# Mutating a minibinder against a chorismatase-like protein

The target is the chorismatase FkbO/Hyg5-like N-terminal domain-containing protein from Chromatiales.

Target sequence: MASTDPTRAPRRDNRVAPLGALGLPDQQTRRHAGCLGIIPLTRLGGDRAADIEAFGVEPTVETRQEAGLCLARSTDFSFGVIELDEGNGLAAGTEAAYRRLFETLDPSPSPQLWRVWQYLPGINAIDPRTGLERYRLFNQGRAAAFDSAGHEVTTRSPAACALGCQPGERGRLIFLAAASPCLAIENPRQISAYHYPSDYGPQSPIFARAAMGHGVVHDWLFISGTASIVGHASQHPGDVRGQTDETLANLVAVLDTANTRQPRRARPFAFDRRTVLRVYLRDPGDLEAVRDRLAIGLEAPVAILFLQADICRSELLVEIEATLRQPRDGQPWEGDEPTIRDDGPWVPL

Starting minibinder, the first template: MEEVFSDLAFMIQVLYQIVDYYDDEEDYEAVYWLYRYLDDGDFDEAFEVLIALAERLLKNSDNPEVKEVLRQLLDEAQELYDEYEEEERRRR

Computed backbone of the complex, before any changes:
Amino acid sequence: MASTDPTRAPRRDNRVAPLGALGLPDQQTRRHAGCLGIIPLTRLGGDRAADIEAFGVEPTVETRQEAGLCLARSTDFSFGVIELDEGNGLAAGTEAAYRRLFETLDPSPSPQLWRVWQYLPGINAIDPRTGLERYRLFNQGRAAAFDSAGHEVTTRSPAACALGCQPGERGRLIFLAAASPCLAIENPRQISAYHYPSDYGPQSPIFARAAMGHGVVHDWLFISGTASIVGHASQHPGDVRGQTDETLANLVAVLDTANTRQPRRARPFAFDRRTVLRVYLRDPGDLEAVRDRLAIGLEAPVAILFLQADICRSELLVEIEATLRQPRDGQPWEGDEPTIRDDGPWVPL
Amino acid sequence: MEEVFSDLAFMIQVLYQIVDYYDDEEDYEAVYWLYRYLDDGDFDEAFEVLIALAERLLKNSDNPEVKEVLRQLLDEAQELYDEYEEEERRRR
């Protein structure tokens, strides 16, 4: 067939896609011009609305694919996936993945890491060469990369999760980054993760309890994987209902802290129909107990996805992360209004 | 049909970000029904509601970038729906 117009779009990819999305195994879609971050975990139940979580709505997205890396970019955001290579061990593989992350992001228009999802095979297994739990090796590698990059842990830690997938899976980092820095939120009920005592391994975890940022059409609050930890100590060992209640108390505390940082004119974040919760369960048999406690403790419906995972500390039975979104009071997208936007500075602590 | 589920869910997520932006209760009700149809495997109904929602958003938007996203999504949704209907006719 002969083309009569050089602008005829058959040589262009016209597919509309978000910048990226989280999805589950076996979810293949022809609509991903961006990157699809597959959560390598077994679905236990929940709302199908939570099976795919998309970020950014863009008419075009630039995507780069390399061995072990997918990167999607828009004007102000990047979304991507980096596979871990454990050929030289988990600590070295984690360090290499995070160095690649920073080398990719730091010179780009969107160098500010907001959120990382980290899925690691056998997270609680003891590495026979080092005698350390694999989660602690992961923490060592991440810390080494942060140190080498000169990234400040106390102010630049992203919201994160670190969950254990099956040993046959490839470990991975899934990330969202932006042109502007996020605001790191801590939990007054907990010690910052990077200040944990050495009892939890030779190197402390690096993450904030939440990250808050201005998106194009939403404000976002990313609440990190949260468990039944008060101070630095796990609570309610062996008691999944108690752990769920304590975890929810922590989620509420983080939410309240984030809202104290909002300008008074901003609509506060809330657990509502815009919220996605991912609930990680060590034991699938705990599904109904955890579901019951969440139904009591959450007063409004949220989209909830239940997944089977190992959790960073072996005594923890449940971990919950959240994405909250708040529209900017129905304002039009900024791209067609050159008005002065008063986003308001984040309120100082 | 897992691919159709995933494609619809992905399109709903794209629309949901626009629905959030305008914060209109009628649009949220449409999203609720989309997920109900998706859960029940009522893909014909899901496609019809998805296209209707996108058309309503396109008509009501005055933002050129939103309009372009919606036009492209509508084209893709119609293509996917045509493919889905042809696949259904081929199944015994």

All structures and outcomes here come from computer prediction, and none from laboratory measurement.

## V14K+P64K

Problem: How does V14K+P64K, placing lysines in helices 1 and 4, compare with the template?

Solution: It ranks far lower, with no reliable bound pose. Val14 normally rests against the target's Pro18 and Val57, whereas Pro64 makes no lasting contact. Burying a charge in that nonpolar patch is the likelier cause.

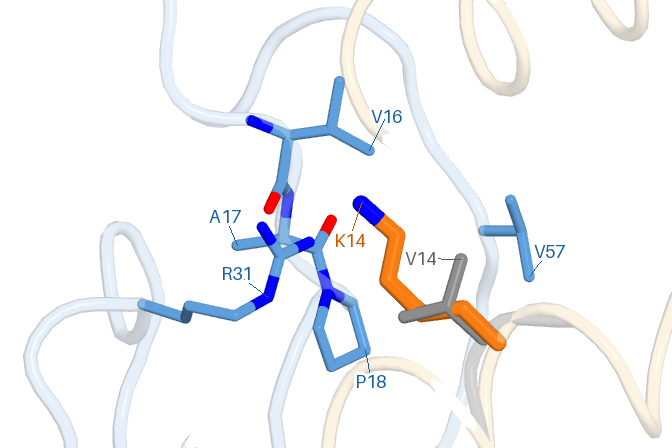
V14K is overlaid on the template's pose near target Pro18 and Val57, with the old side chain gray, the new orange and target residues blue. Dashes in these pictures mark polar contacts in a single prediction; the text counts only contacts that most of the models share.

## Q17M+E25Q

Problem: What follows from Q17M+E25Q, in helices 1 and 2?

Solution: The mutant is a poorer predicted binder. Gln17 hydrogen-bonds to the backbone of target Gly56, which methionine's side chain only grazes. Gln25 loses the salt bridge to target Arg273, and binder Asp23 loses its bridge to target Arg267. Any of these polar losses could matter.

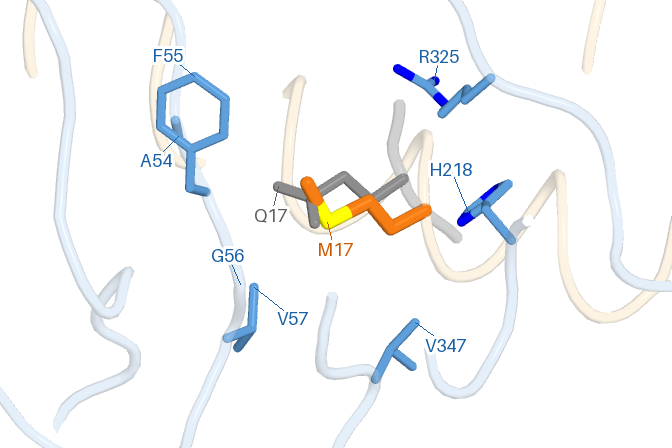
Q17M is shown with target Gly56, Val57 and His218.

## A9L+L80Y

Problem: Do the larger side chains of A9L+L80Y change the ranking?

Solution: They are predicted to be neutral, so the template stays. In helix 1, Leu9 meets target Ala49 and Ile52, where alanine only brushed Ile52. In helix 4, Tyr80 finds no partner and Glu83 loses its salt bridge to target Arg30. Gains and losses may cancel.

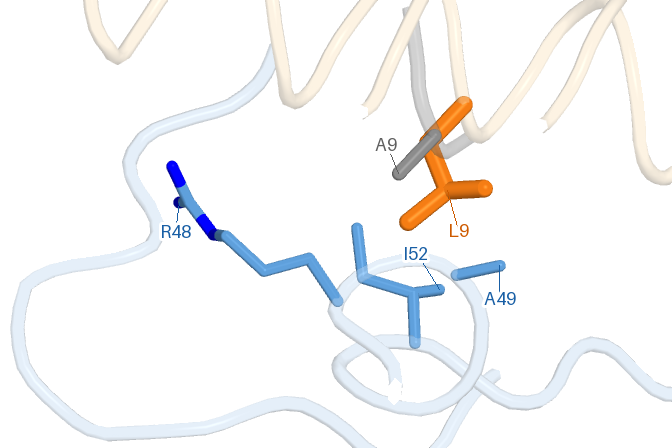
A9L appears beside target Arg48, Ala49 and Ile52.

## M11T+Q13V+Y35I

Problem: How does M11T+Q13V+Y35I fare?

Solution: It comes out far behind in the prediction and cannot be placed confidently. In the template, Met11 skims target Arg31, Gln13 hydrogen-bonds to the target backbone at Ile52 and Ala54, and Tyr35 touches target Ala49. Valine cannot make those bonds, and three beta-branched residues may also weaken the helices.

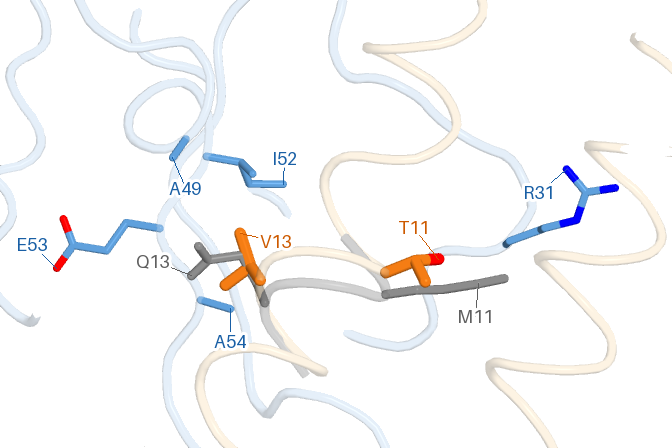
Q13V and M11T are shown with target Arg31, Ile52 and Ala54.

## F10L+E76N

Problem: Where does F10L+E76N, in helices 1 and 4, rank?

Solution: It ranks higher and becomes the template. Phe10 lay against target Ala17, Pro18 and Arg31; leucine keeps Pro18 and reaches His32 and Ile52. Position 76 trades a salt bridge with target Arg31 for packing against Val16, while binder Asp7 gains a bond to that arginine's backbone. Leucine may fit the pocket more comfortably, but neither mutation is tested alone.

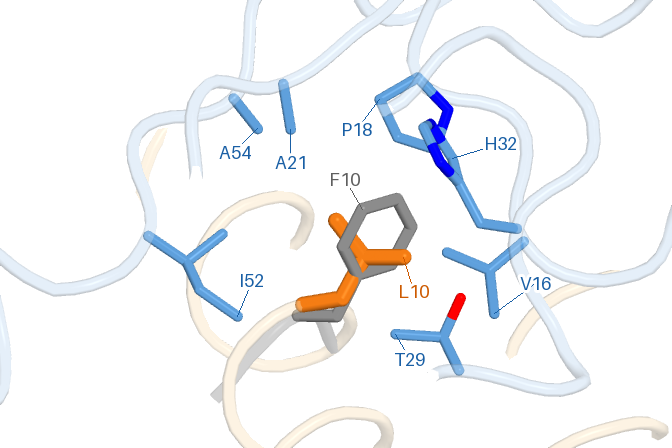
F10L sits among target Pro18, His32 and Ile52.

## Y21M+V69L

Problem: What does Y21M+V69L do to this template?

Solution: The rank hardly moves, and the pair is not kept. Met21 touches target Val217 as tyrosine did, suggesting that the ring is dispensable. In helix 4, Leu69 retains target Val57 but gives up Glu58 and Pro59.

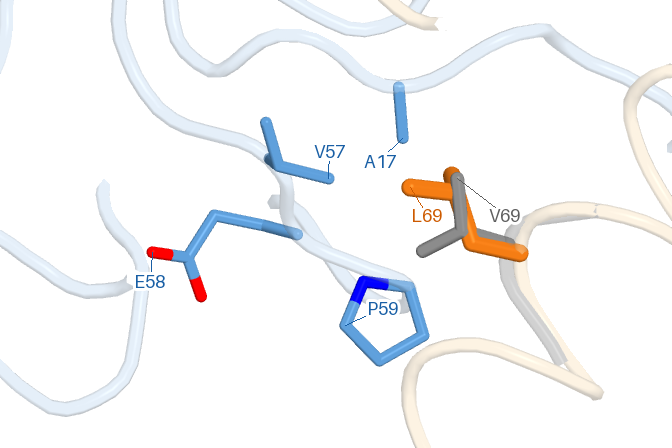
V69L is drawn with target Val57, Glu58 and Pro59.

## V14A+D39N+D62K

Problem: Is V14A+D39N+D62K beneficial, neutral or deleterious?

Solution: It is predicted to be neutral, leaving the template unchanged. Ala14 still reaches target Pro18, so a smaller nonpolar group seems sufficient. Asn39 loses the salt bridge to target Arg48 but stays against it. Loop position 62 has no stable contact either way.

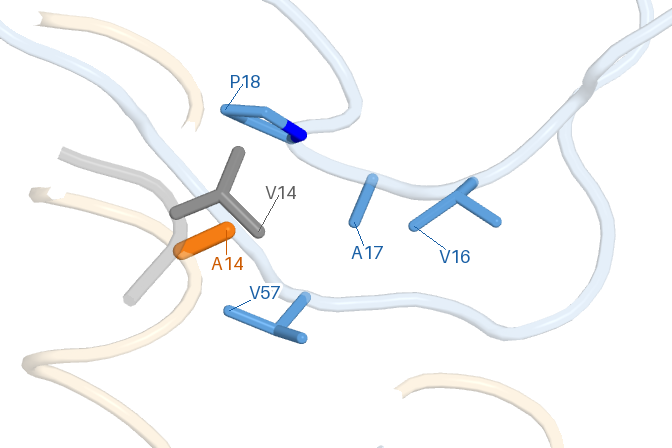
V14A appears near target Pro18 and Val57.

## E3R+D20N

Problem: What happens when E3R+D20N replaces two acids in helix 1?

Solution: The mutant comes out about level and is set aside. Arg3 turns a salt bridge with target Arg30 into a meeting of like charges. Asn20 still touches target Arg274 but loses its bridges to Arg274 and Arg325 and its bond to His218. Binder Ser6 gains a bond to target Gln27, yet the contacts do not explain so little change.

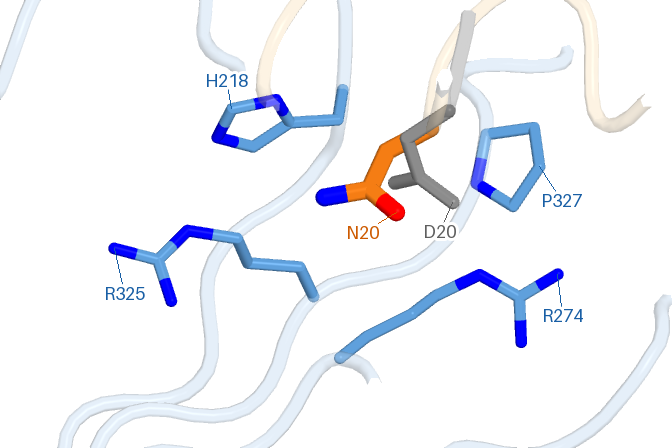
D20N is shown with target His218, Arg274 and Arg325.

## L10H+N76S

Problem: How does the prediction respond to L10H+N76S?

Solution: This mutant ranks far lower and has no dependable pose. Polar histidine probably suits the pocket of target Pro18, His32 and Ile52 less well than leucine or phenylalanine. Shortening Asn76, which leaned on target Val16, may contribute.

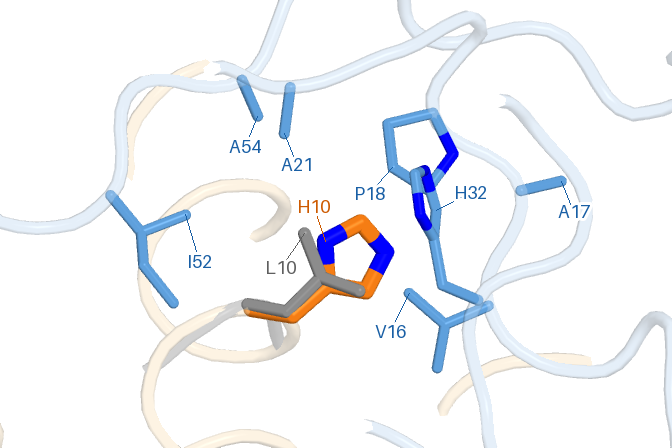
L10H is overlaid on the template's pose beside target Pro18, His32 and Ile52.

## D7E+D75E

Problem: Does lengthening two acids with D7E+D75E matter?

Solution: The prediction is essentially a tie, and the template stands. Like aspartate, Glu7 hydrogen-bonds to the backbone of target Arg30 and Arg31, so either length appears workable. Position 75 loses only a faint touch on target Arg8.

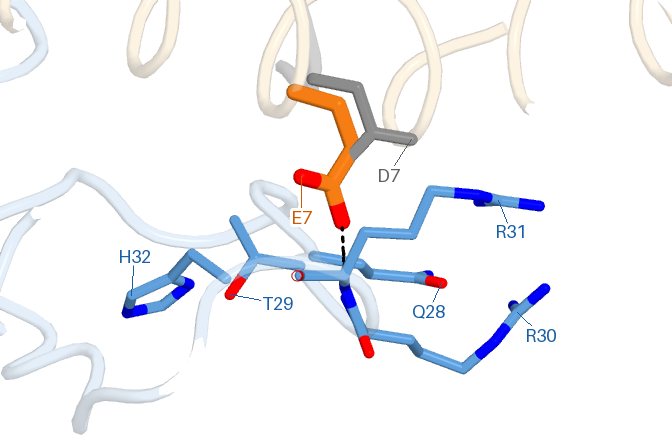
D7E lies alongside target Thr29, Arg30 and Arg31.

## S6Y+D20F+E68Y

Problem: What is the effect of the three aromatic rings in S6Y+D20F+E68Y?

Solution: Together they are predicted to be deleterious. Tyr6 settles against target Gln27, Phe20 keeps only packing with target His218, Arg274 and Arg325, and Tyr68 loses target Pro59. Since the mutant carrying D20N ranks level, lost salt bridges alone seem an insufficient reason; added bulk may matter.

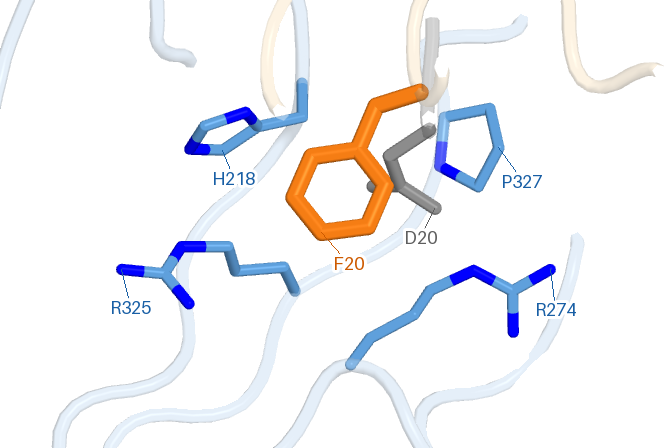
D20F is drawn among target His218, Arg274 and Arg325.

## Y16E+Y35K+L73V

Problem: How does Y16E+Y35K+L73V, spanning three helices, compare?

Solution: It comes out ahead in the prediction and becomes the template. Tyr16 hydrogen-bonded to the backbone of target Arg273, whereas Glu16 forms a salt bridge with target Arg325. Lys35 preserves contact with target Ala49, and position 73, previously without a partner, brushes target Val16. An acid plausibly suits the arginine-rich patch, though the credit belongs to the set.

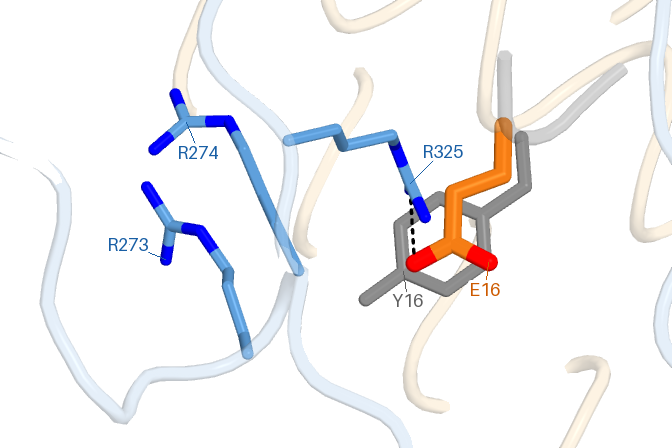
Y16E appears with target Arg273, Arg274 and Arg325.

## E25D+V69G

Problem: What comes of trimming side chains with E25D+V69G?

Solution: The mutant ranks lower, and its pose shifts. Asp25 keeps the charge but loses target Arg273, perhaps for lack of reach, and binder Asp23 loses its salt bridges too. Gly69 gives up packing against target Glu58 and Pro59 and may loosen helix 4.

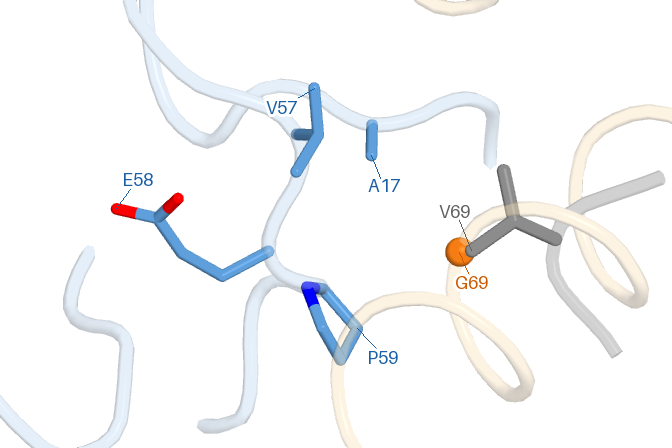
V69G is shown beside target Val57, Glu58 and Pro59.

## M11K+D23S+E25M

Problem: Where does M11K+D23S+E25M stand against the template?

Solution: It is a poorer predicted binder. Lys11 loses target Val16, and the salt bridges from loop residue Asp23 and nearby Glu25 to target Arg267, Arg273 and Arg274 disappear. In a shifted pose, Met25 meets target Trp333 and Pro338, apparently without making up the difference.

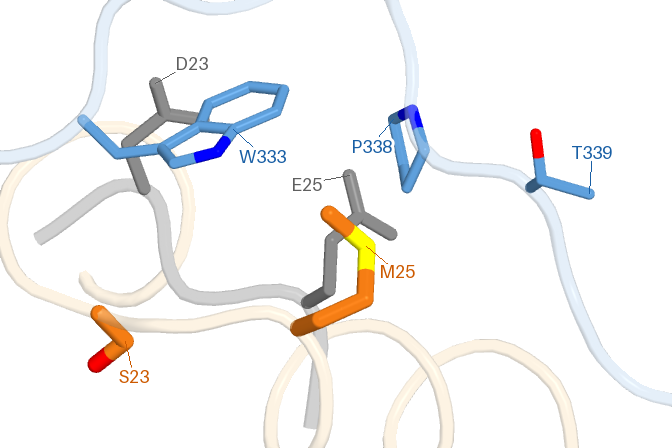
E25M and D23S are shown near target Trp333 and Pro338, with the old binder overlaid on the new pose.

## L38A+E68R+E83R

Problem: How is L38A+E68R+E83R predicted to fare?

Solution: It comes out behind. Ala38 loses target Ala49, and Arg68 only skims target Pro59. Glu83 paired with target Arg30 and Arg31, whereas arginine brings a like charge near Arg31. Repulsion and lost packing may both contribute.

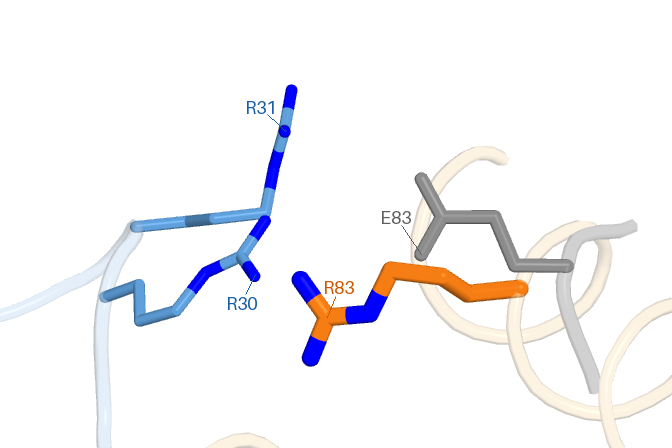
E83R is drawn with target Arg30 and Arg31.

## F10L+Y16E+Y35K+L73V+E76N

The best design carries these five mutations and ranks far higher than the start, with a confidently predicted interface.

Final sequence: MEEVFSDLALMIQVLEQIVDYYDDEEDYEAVYWLKRYLDDGDFDEAFEVLIALAERLLKNSDNPEVKEVLRQVLDNAQELYDEYEEEERRRR

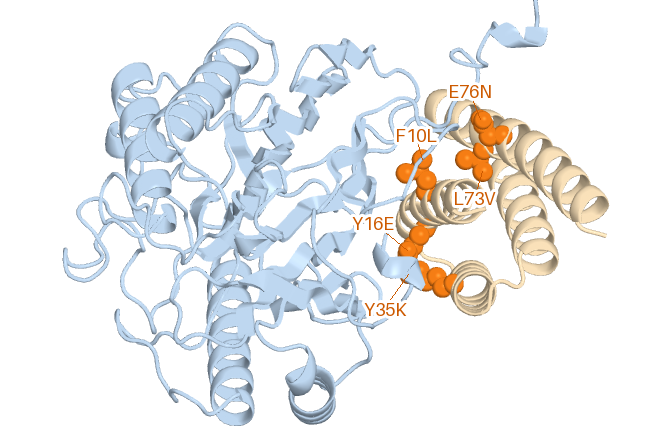
The final complex shows the target in pale blue, the binder in pale orange and the mutated side chains as orange spheres.

Along helix 1, the predictions favor nonpolar residues against target Pro18: leucine at binder position 10 and valine or alanine at 14. Around them, they favor hydrogen bonds to the target backbone, from an acid at 7 and glutamine at 17, and keeping Gln13 against target Ala54.

Facing target Arg267, Arg273, Arg274 and Arg325, the favored design has acids at 16, 20, 23 and 25. Asp20 appears replaceable by asparagine, while every mutant altering Glu25 ranks lower, though always alongside other mutations. Binder Leu38, Val69 and Asn76 add packing against target Ala49, Pro59 and Val16, respectively.

With the caution that no mutation is tested alone, the predictions argue against lysine at 14, histidine at 10, valine at 13, methionine at 17, phenylalanine at 20, glycine at 69 and arginine at 83.